Recognition of a GreA/GreB C-terminal domain by a minibinder

The surface covered by this 88-residue minibinder consisted of strands, a short stretch of helix and the adjoining loops, with hydrophobic side chains lying among glutamates and exposed backbone groups. It belonged to a transcription elongation factor GreA/GreB C-terminal domain-containing protein from Bdellovibrionales. All structures and outcomes here were computed, and none was measured in an experiment.

Target sequence: MDKLKFIEHVRSQLLKDMAVLKEAARATAEAATHEESKPENEYDTRGLEASYLAGAQSKRIVETEELLVIYKHLEPKMFGPNDPISATALVQVELNDKKMFFFLMPKGGGLNIDFEGQRIQTITPNSPLGEALLGLKVGQVAIVEKGDQVLEYEILSVQ

Starting binder sequence: SRRERIIAQIREKLAEAREALEVARRLQGERGNLSPDELQRFFSSPMNPGEQFQQLPLASFRNLQEAIDFLEIFIRRLERLLRRVQRQ

The two are predicted to dock like this:
Amino acid sequence: MDKLKFIEHVRSQLLKDMAVLKEAARATAEAATHEESKPENEYDTRGLEASYLAGAQSKRIVETEELLVIYKHLEPKMFGPNDPISATALVQVELNDKKMFFFLMPKGGGLNIDFEGQRIQTITPNSPLGEALLGLKVGQVAIVEKGDQVLEYEILSVQ
Amino acid sequence: SRRERIIAQIREKLAEAREALEVARRLQGERGNLSPDELQRFFSSPMNPGEQFQQLPLASFRNLQEAIDFLEIFIRRLERLLRRVQRQ
């Protein structure tokens, strides 16, 4: 997997997401202006519902723009098998015979990206798995507690 | 063995966290509650003794007291995890 191409793919996807969010927000605002700015009776909640949706869409737009800035200025570190994992590591792990990719970001966890036939999930150092991965190397095991279970993620590769 | 590797990893991280807590408490006693910039400089720069604690997210806290609070909780979690793994 090409790490730099993956990062550029994420930038491209965030730009597409932003365009969709802005169009949805424009359409919601137009609907609120046309009909719901003047309630017809005390039980008419259509304008209030459009206002809540516009607020949620604006928050998503701000969050997506923050991610775009992060990825635009991202200077990823290149990792070898003896390098301790830190921010910008692209990590392949194995849990219960299933291989997974995680991209460790200072901010902006929780994205699911499909790239070159692989699913990559972004995580932060403050997440349980991100915290467990910090400082580990290829061949070591990240341990995550989930209720009464202990999940063991074996580190297969780091880029 | 895998279990032995996991135990060794937890013990290493626990030793690092305990040392970091001792360093952080001494630093607080000597210099008070560092600013975010001072904290980042102490724990992130290769020119400082705190750089050795890179497995810990210490540079991201707003002040030294928050880093100390984190370390105290983190140590207890690692101790519990070690006991769980050793029971296996």

The binder's first helix lay against target Val141 and Ile143, its third helix met target Glu131, Ile143 and Glu145, and a loop rested on target Leu134 and Gly135. Each trial introduced binder substitutions into the best design so far and was judged against it. Substitutions were carried forward only where stated.

In trial 1, p.Leu81Glu underperformed the starting design in silico by a wide margin. Leu81, in the binder's third helix, had nestled against target Ile143 and Glu145, and the variant could not be placed reliably on the target. Glutamate probably removed a hydrophobic contact while bringing like charges together.

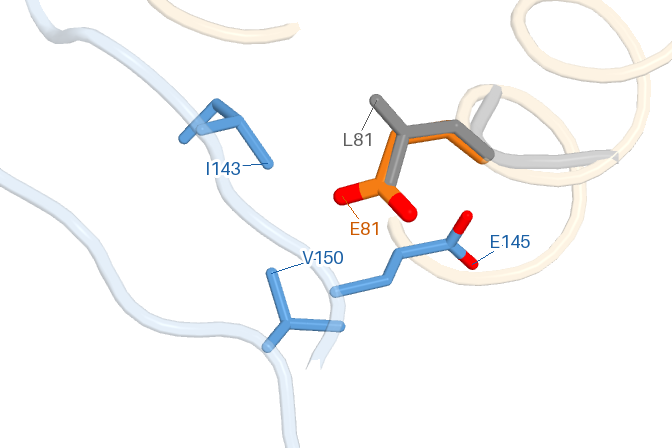
The p.Leu81Glu variant is laid onto the earlier pose, with the old side chain gray, the new one orange, and target Ile143, Glu145 and Val150 blue. Dashes in these pictures mark polar contacts in a single prediction; some don't hold up in repeat predictions, and the text doesn't count them.

Trial 2 introduced p.Glu16Lys, which outperformed the starting design in silico and was kept. Neither side chain at this first-helix position made lasting contact with the target. Elsewhere, binder Lys13 gained a hydrogen bond to the backbone of target Glu131, and binder Ile6 left target Glu152. The charge reversal may have suited the acidic surface from a distance.

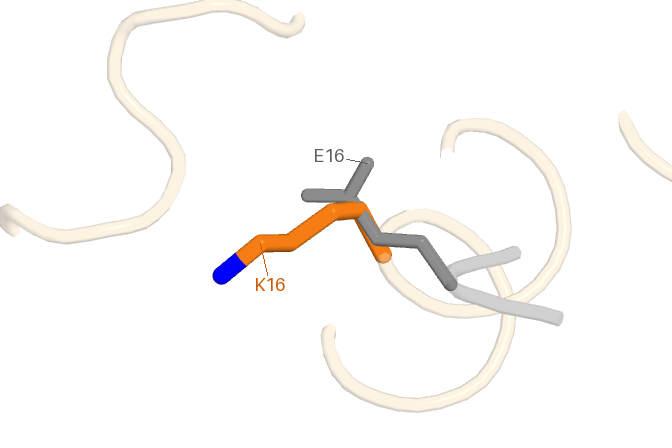
The p.Glu16Lys site is shown, with no target residue near enough to draw.

With p.Leu58Glu, trial 3 underperformed the best design so far in silico. The leucine had no regular target partner, and the glutamate only grazed target Asn126. The surrounding binder loop changed its contacts: Gln55 traded target Gly135 for Ser86 and Ala87, and binder Leu56 replaced Pro57 against target Leu134. The leucine may therefore have helped to position the loop.

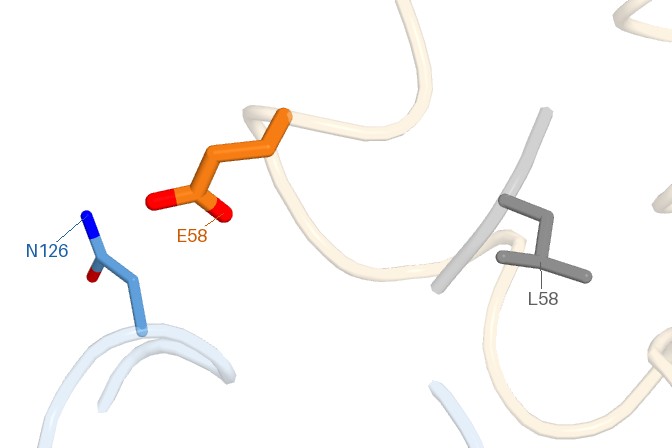
The p.Leu58Glu site appears beside target Asn126, with the old binder laid onto the new pose.

Trial 4, p.Leu81His, underperformed heavily in silico. Leucine's fit against target Ile143 and Glu145 again gave way to an uncertain placement of the binder. Since histidine is usually neutral, charge repulsion alone seemed unable to explain this position, and a need for aliphatic packing fitted both variants.

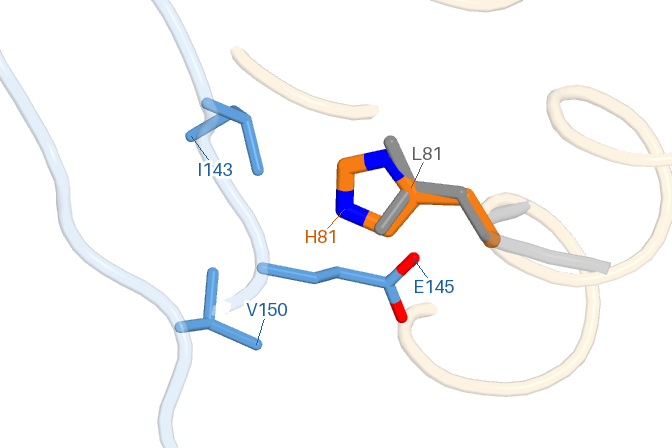
The p.Leu81His variant is laid onto the earlier pose near target Ile143, Glu145 and Val150.

In trial 5, p.Gln55Asp tied with the best design so far. This loop glutamine had touched target Pro84 and Gly135, whereas the shorter aspartate retained only Gly135, at no evident cost.

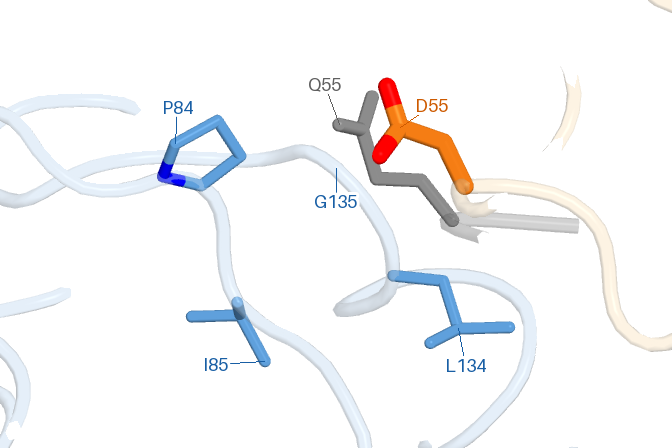
The p.Gln55Asp site is shown with target Pro84, Ile85, Leu134 and Gly135.

Trial 6 tested p.Arg5Lys and left the prediction essentially unchanged. Arg5, in the binder's first helix, had donated a hydrogen bond to the backbone of target Gly139. Lysine preserved the charge but found no consistent partner.

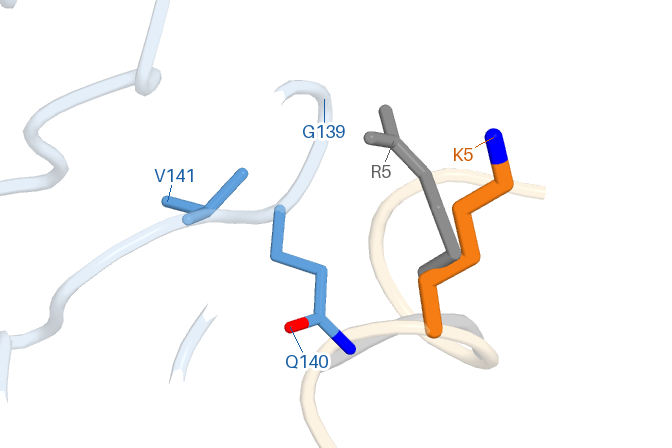
The p.Arg5Lys site is shown with target Gly139, Gln140 and Val141.

The p.Arg5Ser substitution of trial 7 also came out level. Serine gave up both the bond to target Gly139 and the positive charge, suggesting that neither contributed much here.

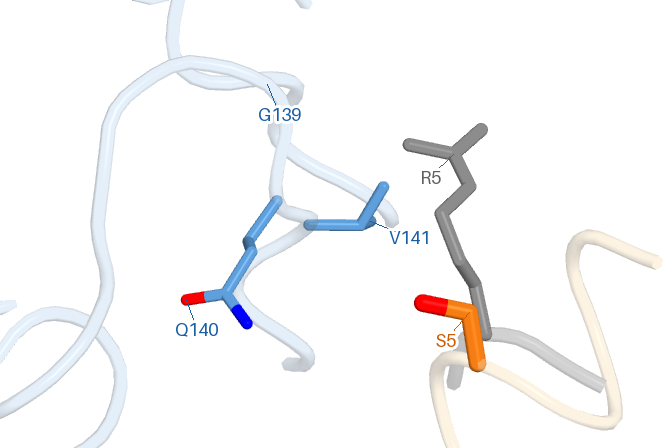
Target Gly139, Gln140 and Val141 are drawn beside p.Arg5Ser.

Trial 8 combined p.Gln55Glu/p.Val85Phe and outperformed the best design so far in silico, so both were carried forward. In the binder loop, Glu55 kept target Gly135 but lost Pro84. In the third helix, where valine had made no persistent contact, Phe85 reached target Ile143 and Val150. Binder Lys13 and Phe70 both lost contact with target Glu131. Covering hydrophobic strand residues with an aromatic ring was a plausible benefit, but this trial did not separate the substitutions.

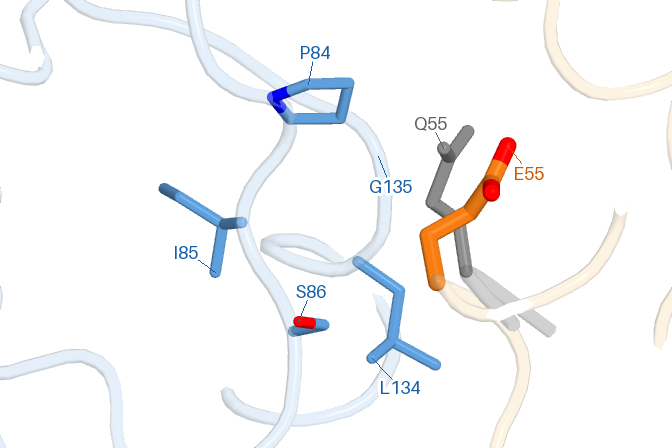
The p.Gln55Glu site is shown with target Pro84, Ile85, Ser86, Leu134 and Gly135.

In trial 9, p.Arg84Met made no appreciable difference. This third-helix arginine had formed a salt bridge with target Glu145, bonded to the backbone of Asp148 and leaned on Val150. Methionine kept only the Val150 contact. New contacts from binder Arg2, Ser60 and Phe70 to target Val141, Asn126 and Glu131, respectively, may have compensated.

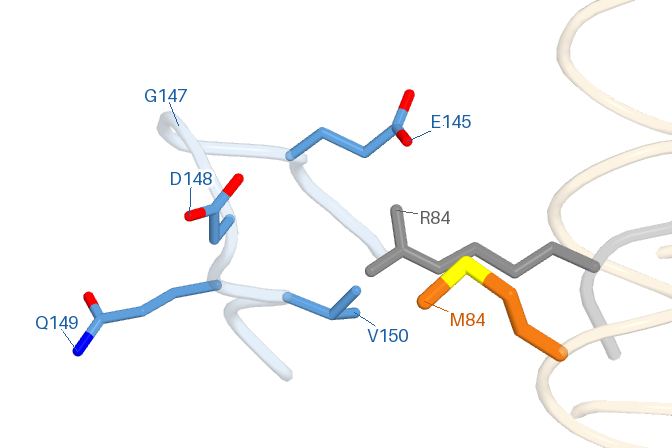
The p.Arg84Met site is shown with target Glu145, Asp148 and Val150.

Trial 10, p.Gln9Met, underperformed in silico by a large margin. Gln9, in the binder's first helix, had lain against target Leu136 and Gln140 while hydrogen bonding to the backbone of Val141. Methionine touched the same residues but lacked the amide for that bond. The likely lesson was that nonpolar contact could not replace a polar partner for the strand backbone.

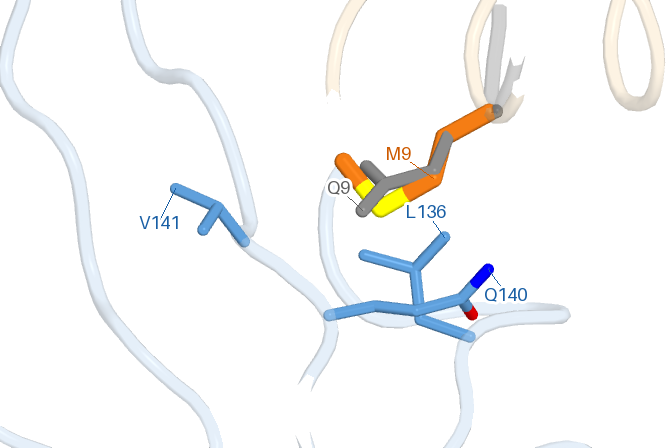
Target Leu136, Gln140 and Val141 are drawn around p.Gln9Met.

With p.Ala59Leu/p.Arg84Glu, trial 11 matched the best design so far. Unlike alanine, binder Leu59 reached target Pro125 and Asn126, while binder Glu84 lost the arginine's contacts and put a negative charge near target Glu145. Other contacts shifted too: binder Pro46 and Met47 met target Pro106, for example, and binder Gln9 left target Leu136. Gains and losses may have cancelled.

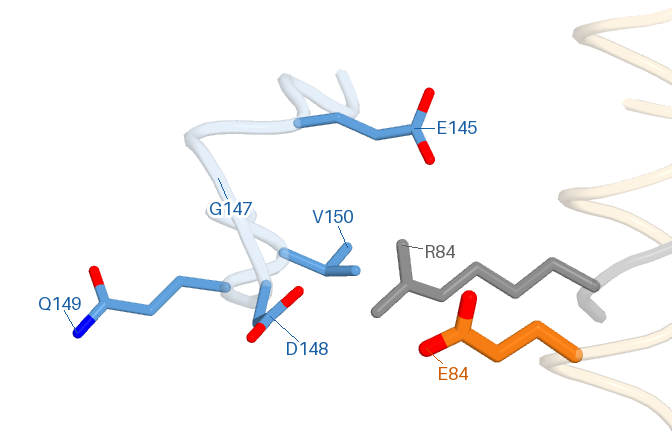
The p.Arg84Glu site is shown with target Glu145, Asp148 and Val150.

Trial 12 introduced p.Glu55Ser, with a neutral result. Glutamate had rested on target Gly135, and serine only brushed Leu134 and Gly135, while binder Arg2, Lys13 and Ser60 picked up contacts. This loop position appeared to need neither length nor charge.

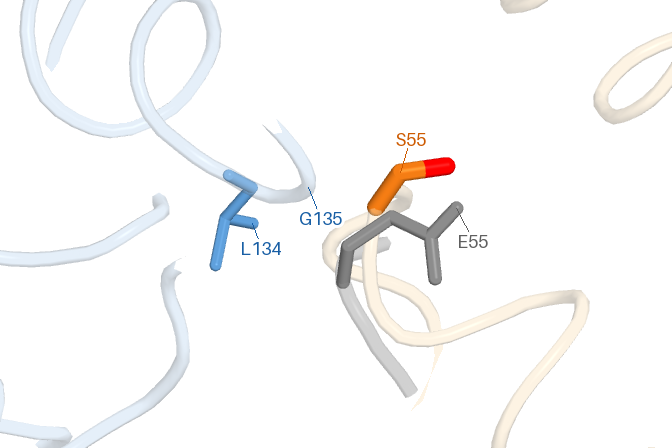
The p.Glu55Ser site appears with target Leu134 and Gly135, with the old binder laid onto the new pose.

In trial 13, p.Gln9Met/p.Lys13Trp underperformed severely in silico. Binder Lys13 had bonded to the backbone of target Ala132 and Leu134 and, like binder Gln9, touched target Leu136. No dependable arrangement of the complex emerged for the variant. Because p.Gln9Met had been very costly alone, the tryptophan's share remained unknown.

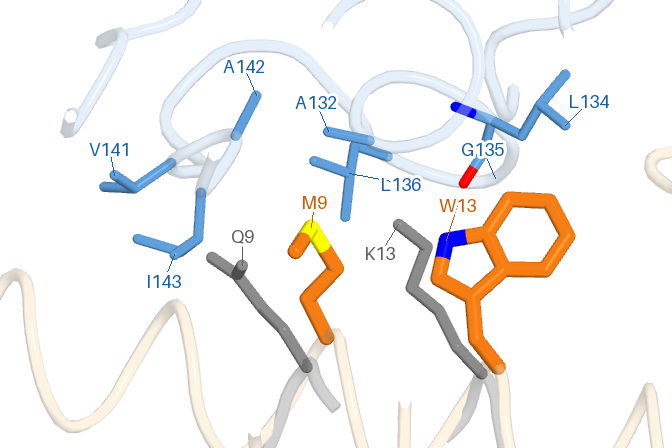
The p.Gln9Met/p.Lys13Trp variant is laid onto the earlier pose near target Ala132, Leu134, Leu136 and Val141.

Trial 14 tested p.Lys13Gln, which outperformed the best design so far in silico and was retained. The first-helix glutamine stayed against target Leu136 without lysine's backbone hydrogen bonds. Binder Phe70 and Phe74 gained contact with target Leu134, and binder Glu55 with target Pro84, although binder Phe85 lost target Val150. A shorter, neutral side chain may have let the aromatic rings settle more closely, outweighing the lost bonds.

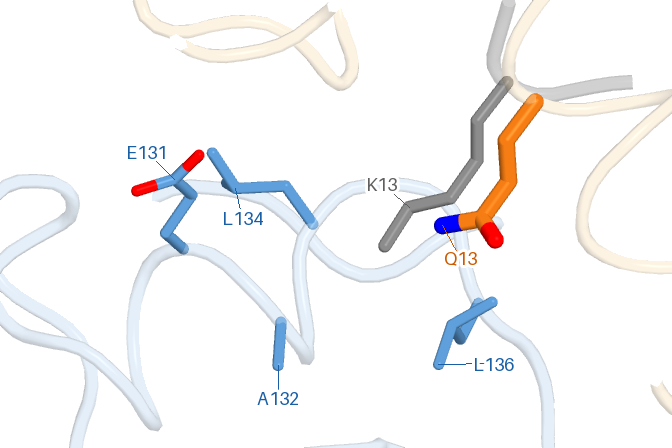
The p.Lys13Gln site is shown with target Glu131, Ala132, Leu134 and Leu136.

The p.Arg84Leu substitution of trial 15 brought no clear change. Leucine gave up the polar bonds to target Glu145 and Asp148 and only skimmed Val150, which binder Phe85 regained. As with methionine and glutamate here, the salt bridge seemed dispensable.

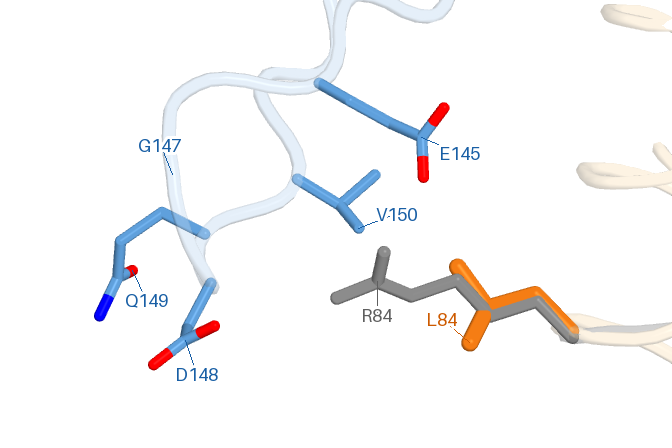
Target Glu145, Asp148 and Val150 are drawn beside p.Arg84Leu.

In trial 16, p.Ala59Pro underperformed markedly in silico, falling far behind the best design so far. Neither residue at this loop position engaged the target consistently. However, binder Phe74 lost its packing with target Leu134, and binder Arg77 its packing with target Glu131 and Ala132, although binder Phe85 regained target Val150. Leucine had been tolerated here in a paired substitution, so proline's constraint on the backbone was a likelier cause than its size.

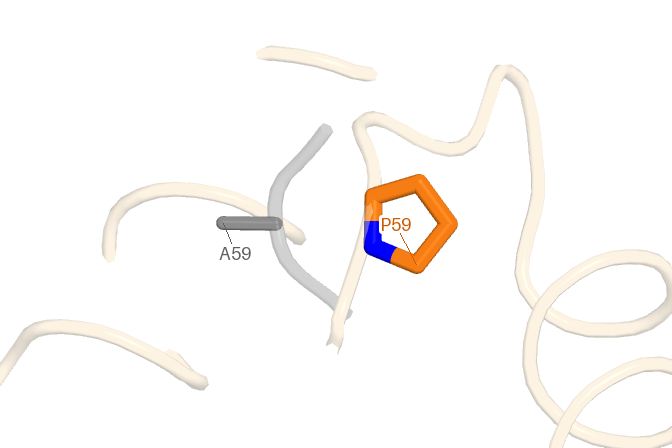
The p.Ala59Pro site is shown with the old binder laid onto the new pose and no target residue near enough to draw.

Trial 17, p.Phe85Leu, underperformed in silico. Phenylalanine had reached target Ile143, but leucine held no stable contact, and binder Arg80 lost its packing against target Glu145. Valine had also failed to engage from this position, suggesting that the ring's reach mattered beyond hydrophobicity alone.

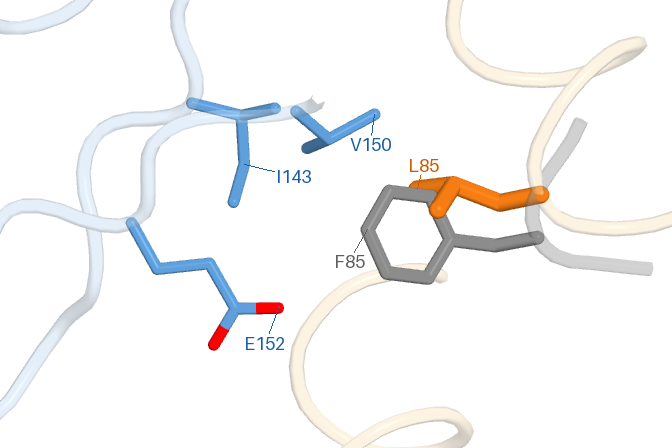
The p.Phe85Leu site is shown with target Ile143, Val150 and Glu152.

The best design overall came from trial 14 and carried p.Lys13Gln/p.Glu16Lys/p.Gln55Glu/p.Val85Phe. It far outperformed the starting design in silico, and its interface was predicted with confidence.

Final binder sequence: SRRERIIAQIREQLAKAREALEVARRLQGERGNLSPDELQRFFSSPMNPGEQFQELPLASFRNLQEAIDFLEIFIRRLERLLRRFQRQ

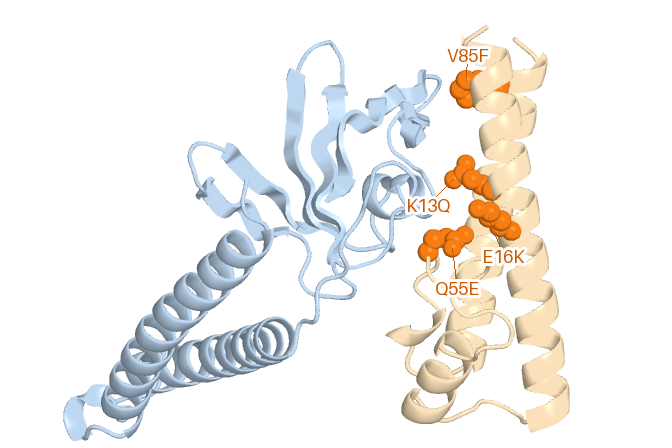
The final complex is shown with the target pale blue, the binder pale orange and the side chains that differ from the start as orange spheres.

The predictions favored a binder that covered the target's hydrophobic residues while satisfying its strand backbone. The clearest needs were an aliphatic leucine at binder position 81, against target Ile143 and Glu145, and a hydrogen-bonding glutamine at binder position 9, facing target Val141. The predictions also preferred an aromatic ring at binder position 85, lysine over glutamate at 16, and neutral glutamine at 13, with binder Phe70 and Phe74 resting on target Leu134. Binder positions 5, 55 and 84 tolerated varied side chains despite their visible contacts. The changes to avoid in the binder were polar or charged residues at 81, loss of the amide at 9, a smaller aliphatic residue at 85, and glutamate at 58 or proline at 59, where the loop appeared to matter even without direct contact.